The target is the archaeal 50S ribosomal protein L14e: MFKPGLICRKTAGQEKGRVCIVLDVKDNLATIDGYVRKRKCNIGHLEPLASVELPNGASHEDILVLLEASGFKNGGIDKKKKAMKERWKKKSKAR

The starting binder is a nanobody, numbered sequentially along its chain: QVQLQESGGGLVQAGGSLRLSCAASGNPVSNYYMGWYRQAPGKEREFVAAIFKSGGTAYADSVKGRFTISRDNAKNTVYLQMNSLKPEDTAVYYCASLRSGYWGQGTQVTVSS

The two are predicted to dock like this:
């Protein structure tokens, strides 16, 4: 059920695969924010993943912190794996 | 830099309550996104609750309505009040700063049926 605090993956559009949180729902449009631009999105293009209780007036930073704390990563890209790979490249290059 | 020390864990019967404390030193807790995580044996660590710099709070759905995170800036301490405890709440509970990566040592909570 679509409600504030629902964590979703986008299933369509330019940001397909990116994770977000529903901030508000009116009719069949959800206001979303997270690893996506803050915008209204058709609920038919959102796949529910998890749910958290949000505070009122959460900032974009608050939402990103919450998504990260809940185990969700930016755009489906594993930041830890990517960062580790880049550090390894730099270490090899220096040697 | 901030050092975090949890306390208040223990053995409690199902339906009971515990209050965990996270005493911080080095910097005010209000400068951080503070939170609680838990890890049961053989499971991955999971998010439980957060208190934002603004004082706003967020909870995992599994603890909503049963757990309350709070902080006392004068005592530089974050709390987790745990009510209506269930055996599935059994875990090591960790206090952490969410973005800054500071962690306490953990405190064991065991809920018996």
């Amino acid at each position: 059920m679509f409600k504030p605090g629902l964590i979703c993956r986008k299933t369509a559009g330019q940001e397909k695969g990116r994770v977000c949180i529903v901030l508000d729902v009116k009719d069949n449009l959800a206001t979303i924010d997270g690893y996506v631009r803050k915008r209204k999105c058709n609920i038919g293009h959102l796949e529910p993943l998890a749910s958290v209780e949000l505070p009122n007036g959460a900032s974009h930073e608050d939402i990103l912190v919450l998504l990260e704390a809940s185990g969700f990563k930016n755009g489906g890209i594993d930041k830890k794996k990517k960062a580790m790979k880049e550090r390894w490249k730099k270490k090899s290059k220096a040697r | 830099q901030v050092q975090l020390q949890e306390s208040g864990g223990g053995l409690v019967q199902a339906g009971g309550s515990l209050r965990l404390s996270c005493a911080a030193s080095g910097n005010p807790v209000s400068n951080y996104y503070m939170g609680w995580y838990r890890q049961a044996p053989g499971k991955e660590r999971e998010f439980v609750a957060a208190i934002f710099k603004s004082g706003g709070t967020a909870y995992a759905d599994s603890v909503k309505g049963r757990f309350t995170i709070s902080r006392d800036n004068a005592k530089n301490t974050v709390y987790l009040q745990m009510n209506s405890l269930k055996p599935e709440d059994t875990a090591v509970y960790y206090c952490a700063s969410l973005r800054s990566g500071y962690w306490g040592q953990g405190t064991q909570v065991t809920v018996s049926s």

All structures and effects described here come from a structure prediction model, not from measurements, and real binding may differ.

In the Y33L mutant, the predicted interaction with the target is greatly weakened. The binder's Tyr33, in CDR1, lies against the target's helical residues Glu61, Asp62 and Val65 and hydrogen bonds to Asp62. With leucine, the model cannot place the binder reliably, perhaps because both the flat ring and its hydroxyl are gone.

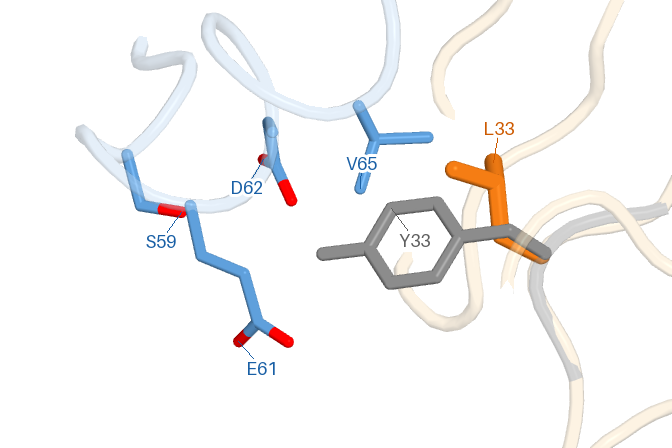
Y33L overlaid on the earlier pose, with the old side chain gray, the new one orange, and target residues Ser59, Glu61, Asp62 and Val65 blue. Only one of the repeated predictions is pictured each time, with dashes for its possible hydrogen bonds; the discussion ignores those that don't recur across predictions.

Between the baseline, still our starting design, and the F52Y mutant, the better predicted binder is the baseline. Phe52, in CDR2, rests on the target's Pro55 and Asp62. Tyrosine adds only a hydroxyl, yet the pose becomes uncertain. There may be no room for a polar tip here.

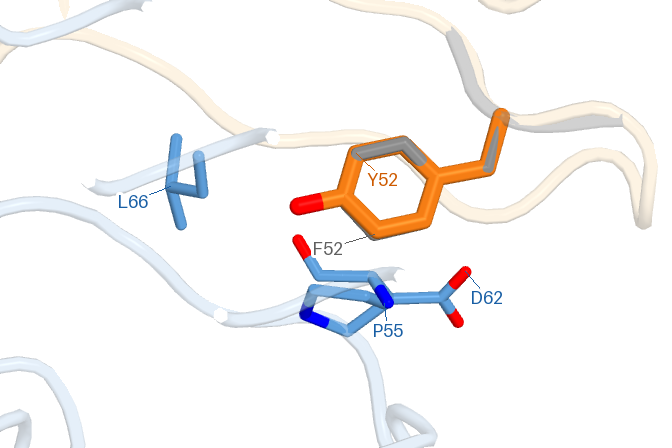
F52Y overlaid on the earlier pose, beside the target's Pro55, Asp62 and Leu66.

With T57V, predicted binding stays put. Thr57 in CDR2 only grazes the target's loop at Glu53, Leu54 and Pro55, and valine similarly brushes Glu53 and Pro55. Trading a hydroxyl for a methyl seems to matter little at this distance, and the baseline keeps threonine.

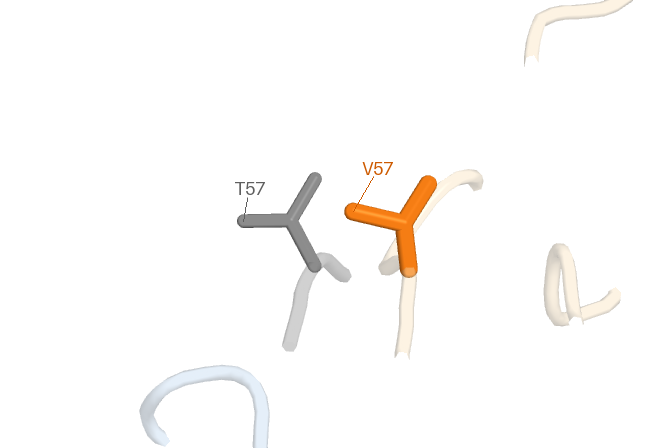
T57V, with no target residue close enough to draw.

The takeaway for L98N is that predicted binding deteriorates sharply. Leu98, in CDR3, covers the target's Val65 and Ala69, a nonpolar patch on the helix. Asparagine leaves the model without a dependable pose, plausibly because a polar amide is a poor partner for that surface.

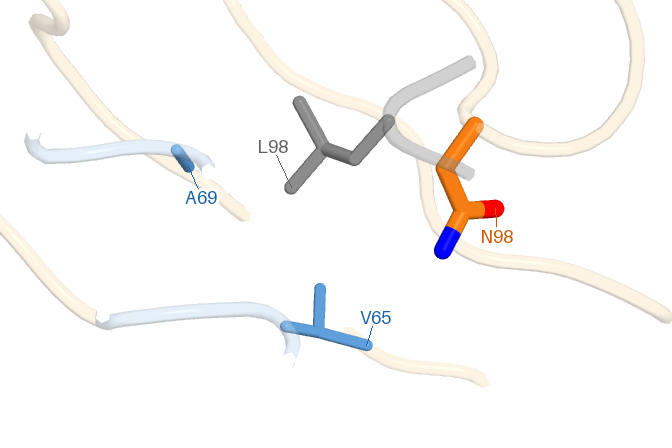
L98N overlaid on the earlier pose, near the target's Val65 and Ala69.

Compared with the baseline, G56Y produces tighter predicted binding. Gly56 in CDR2 has no lasting contact, whereas tyrosine lies against the target's Pro55 and hydrogen bonds to the backbone of Glu53. Aromatic rings often pair well with proline.

The pose also shifts. The binder's Phe52 moves off Pro55 onto Val65 and Leu66, and its Lys53 forms a salt bridge with the target's Glu61. In the framework, Tyr37 lets go of the target's Ala69, and Phe47 of Leu66. The gain may come from this rearrangement as well as from the new ring. G56Y joins the baseline.

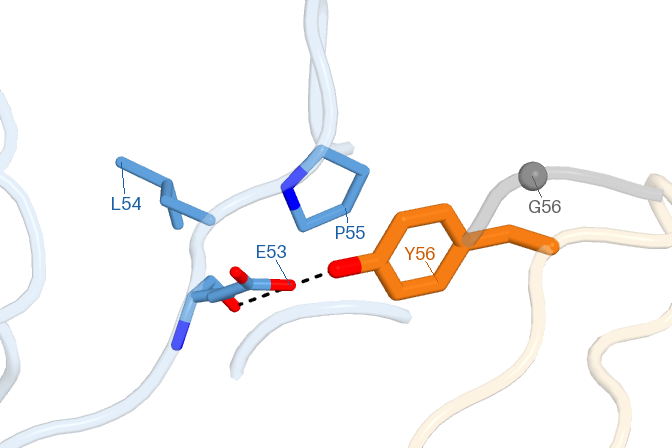
G56Y beside the target's Glu53, Leu54 and Pro55.

In the Y59R mutant, the modelled interaction is much weaker. Tyr59 in CDR2 has no stable contact in the current baseline. Arginine, in a shifted pose, leans on the target's Glu53, forms a salt bridge with it and adds a backbone-to-backbone hydrogen bond. These attractive-looking contacts do not explain the loss.

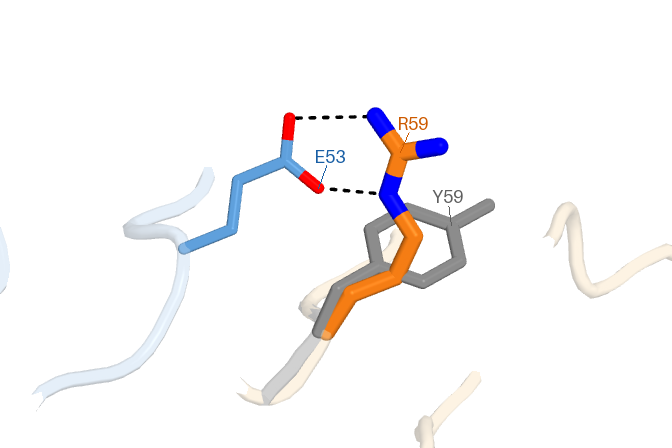
Y59R near the target's Glu53, with the old binder overlaid on the new pose.

Of the baseline and the F52T mutant, the baseline is predicted to bind far better. Phe52 now spans the target's Asp62, Val65 and Leu66, while the small threonine reaches only Asp62. As the pose moves, the binder's Ser54 hydrogen bonds to Asp62, its Ala58 meets Leu66, and its Tyr56 touches the target's own Ala58. But the Lys53 salt bridge, the Tyr56 hydrogen bond and the contact of the binder's Arg99 with the target's Leu64 all disappear. The ring's nonpolar coverage seems hard to replace.

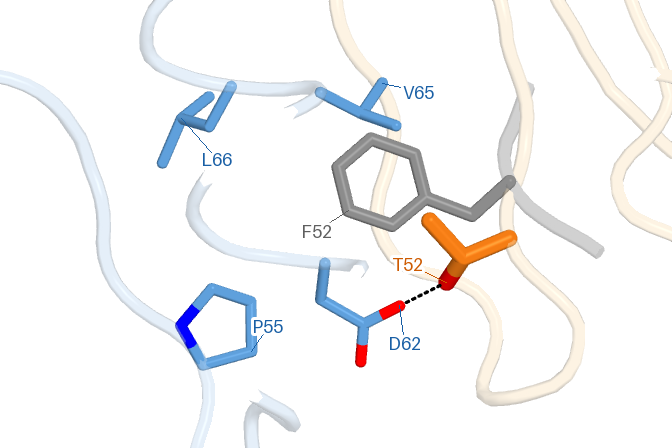
F52T with the target's Pro55, Asp62, Val65 and Leu66.

With V29I, expected binding is about the same. Neither valine nor isoleucine at this CDR1 position keeps in touch with the target, so the extra carbon probably has nothing to work with. Valine stays.

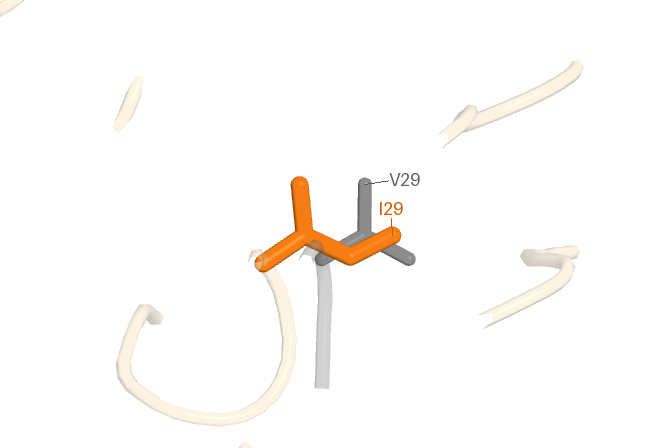
V29I, with no target residue within drawing range.

For L98Y, the takeaway is that predicted binding deteriorates badly. In the current pose, Leu98 sits against the target's Glu68. Tyrosine touches both Glu68 and Val65, so lost contact is not the explanation. A bulky ring with a polar tip may simply fit this spot less well.

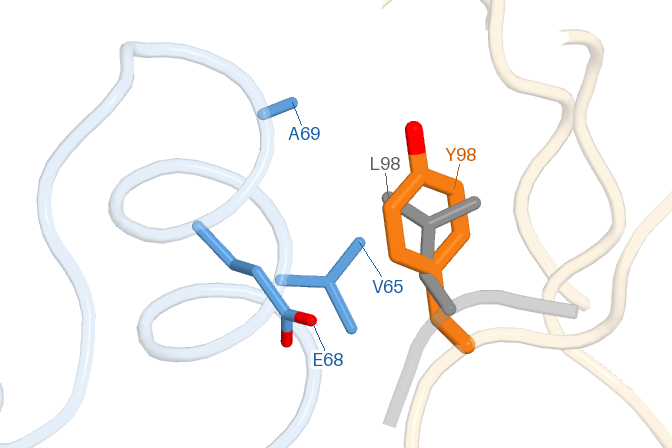
L98Y near the target's Val65, Glu68 and Ala69.

L98K, set against the baseline, produces much looser predicted binding. Lysine might look like a natural partner for the target's Glu68, which leucine touches, but the model finds no convincing arrangement of the complex. Together with asparagine and tyrosine, this suggests that the position prefers a compact, wholly nonpolar side chain.

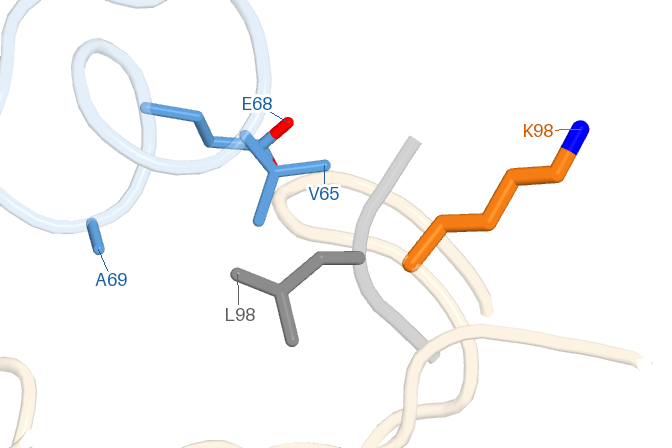
L98K overlaid on the earlier pose, near the target's Val65, Glu68 and Ala69.

In the F52L mutant, the predicted interaction is weakened. Leucine keeps phenylalanine's contacts with the target's Asp62 and Val65 but misses Leu66. The pose shifts, giving the binder's Tyr33 a hydrogen bond to the Asp62 backbone and breaking the Lys53 salt bridge to Glu61. The loss is milder than with threonine, consistent with leucine preserving more of the nonpolar coverage.

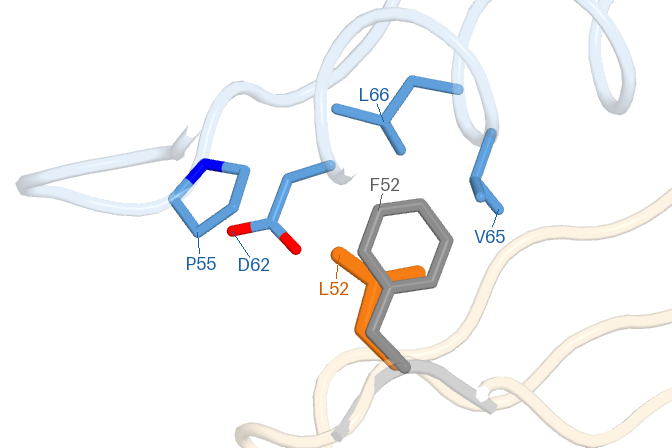
F52L among the target's Pro55, Asp62, Val65 and Leu66, with the old binder overlaid on the new pose.

Between the baseline and Y33K, the stronger predicted binder is the baseline, by a wide margin. Lysine brings a positive charge to where tyrosine meets the target's acidic Glu61 and Asp62, yet no trustworthy pose emerges. Charge alone apparently cannot replace a ring that also covers Val65.

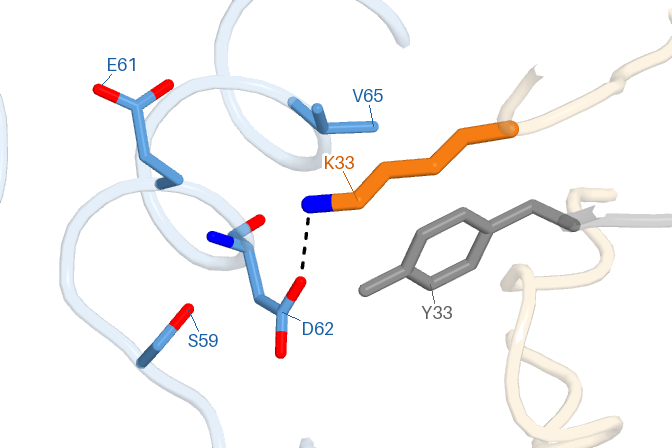
Y33K with the target's Ser59, Glu61, Asp62 and Val65.

With A58S, predicted binding goes up. The binder's Ala58, in CDR2, just skims the target's Leu66, and serine does the same. The added hydroxyl has no evident partner on the target, so the contacts leave this gain unexplained. The baseline now carries both G56Y and A58S.

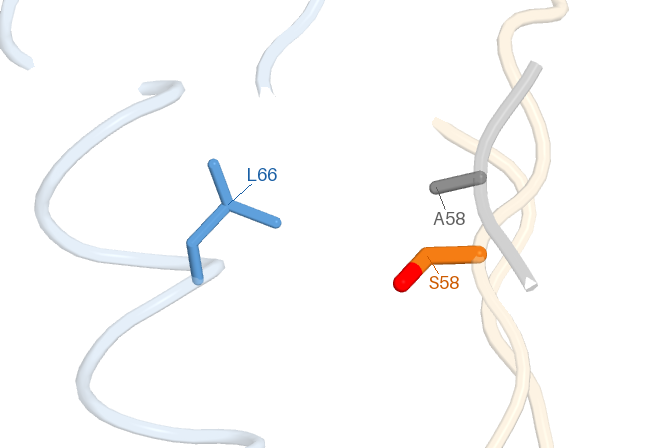
A58S beside the target's Leu66.

The takeaway for Y33H is a steep fall in predicted binding. Histidine retains tyrosine's contact with the target's Val65 but loses Glu61 and Asp62, hydrogen bond included. In the shifted pose, the binder's Arg99 forms salt bridges with Glu61 and Glu68, while Lys53 loses Glu61 and Leu98 loses Glu68. The smaller ring may be too short to reach Asp62.

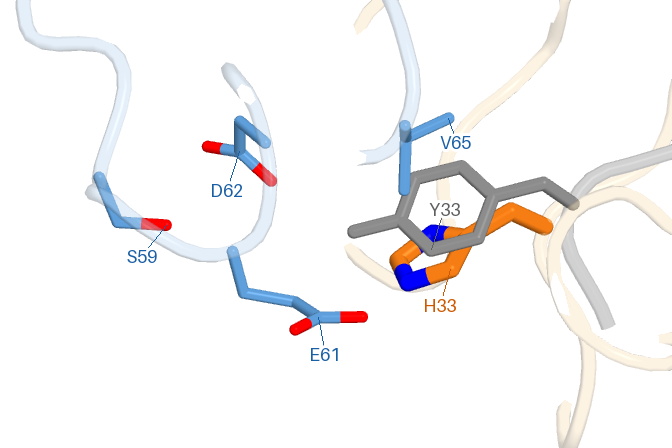
Y33H with the target's Ser59, Glu61, Asp62 and Val65.

Relative to the baseline, R99K produces far looser predicted binding. Arg99, in CDR3, lies along the target's Leu64 and Val65 and hydrogen bonds through its backbone to Glu68. Lysine keeps Val65 and forms a salt bridge with Glu61, but gives up Leu64 and the hydrogen bond, and neighboring Leu98 comes away from Glu68. Since the charge is unchanged, arginine's length and flat end probably matter.

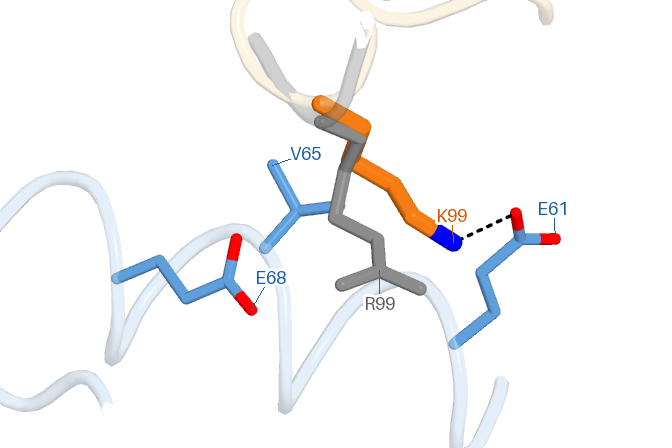
R99K near the target's Glu61, Val65 and Glu68, with the old binder overlaid on the new pose.

In the Y33W mutant, the interaction is predicted to weaken. Like tyrosine, tryptophan touches the target's Glu61 and Val65 and hydrogen bonds to Asp62, though it no longer nestles against Asp62. The binder's Arg99 takes over the Glu61 salt bridge from Lys53, and Leu98 loses Glu68. Keeping a ring and the hydrogen bond may be why this costs less than leucine, lysine or histidine.

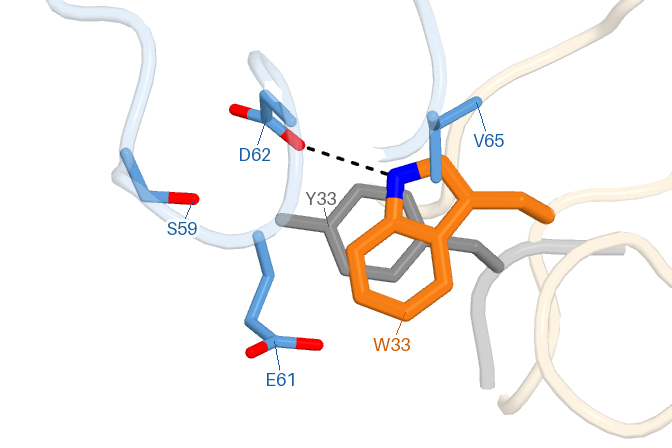
Y33W with the target's Ser59, Glu61, Asp62 and Val65.

The best design overall carries G56Y and A58S. It is predicted to bind far better than the starting nanobody, with moderate confidence in the modelled interface.

Its sequence is: QVQLQESGGGLVQAGGSLRLSCAASGNPVSNYYMGWYRQAPGKEREFVAAIFKSGYTSYADSVKGRFTISRDNAKNTVYLQMNSLKPEDTAVYYCASLRSGYWGQGTQVTVSS

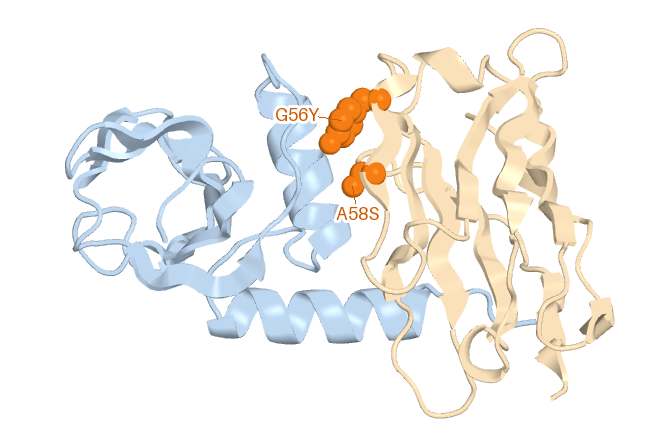
The final complex, with the target pale blue, the binder pale orange and the side chains that differ from the start as orange spheres.

The predictions favor a binder that covers the target's helix from Glu61 to Ala69, centered on Val65, and reaches the loop at Pro55. At binder position 33 they favor tyrosine, which offers both a ring and a hydrogen bond to Asp62. They prefer phenylalanine at 52, spanning Asp62, Val65 and Leu66, and tyrosine at 56, against Pro55. In CDR3, they favor compact, nonpolar leucine at 98 and arginine at 99, lying along Leu64 and Val65. Serine is preferred to alanine at 58, for reasons that remain unclear. Lys53 pairing with Glu61 and Phe47 resting on Ala69 complete the interface, though neither was mutated.

Conservative swaps at binder positions 29 and 57 make little predicted difference. What the predictions discourage is shrinking or enlarging the rings at 33 and 52, putting polar or bulky residues at 98, and trading Arg99 for lysine. They also warn against adding positive charge just because the target has acidic residues nearby: lysine at 33 or 98 and arginine at 59 all come with large predicted losses.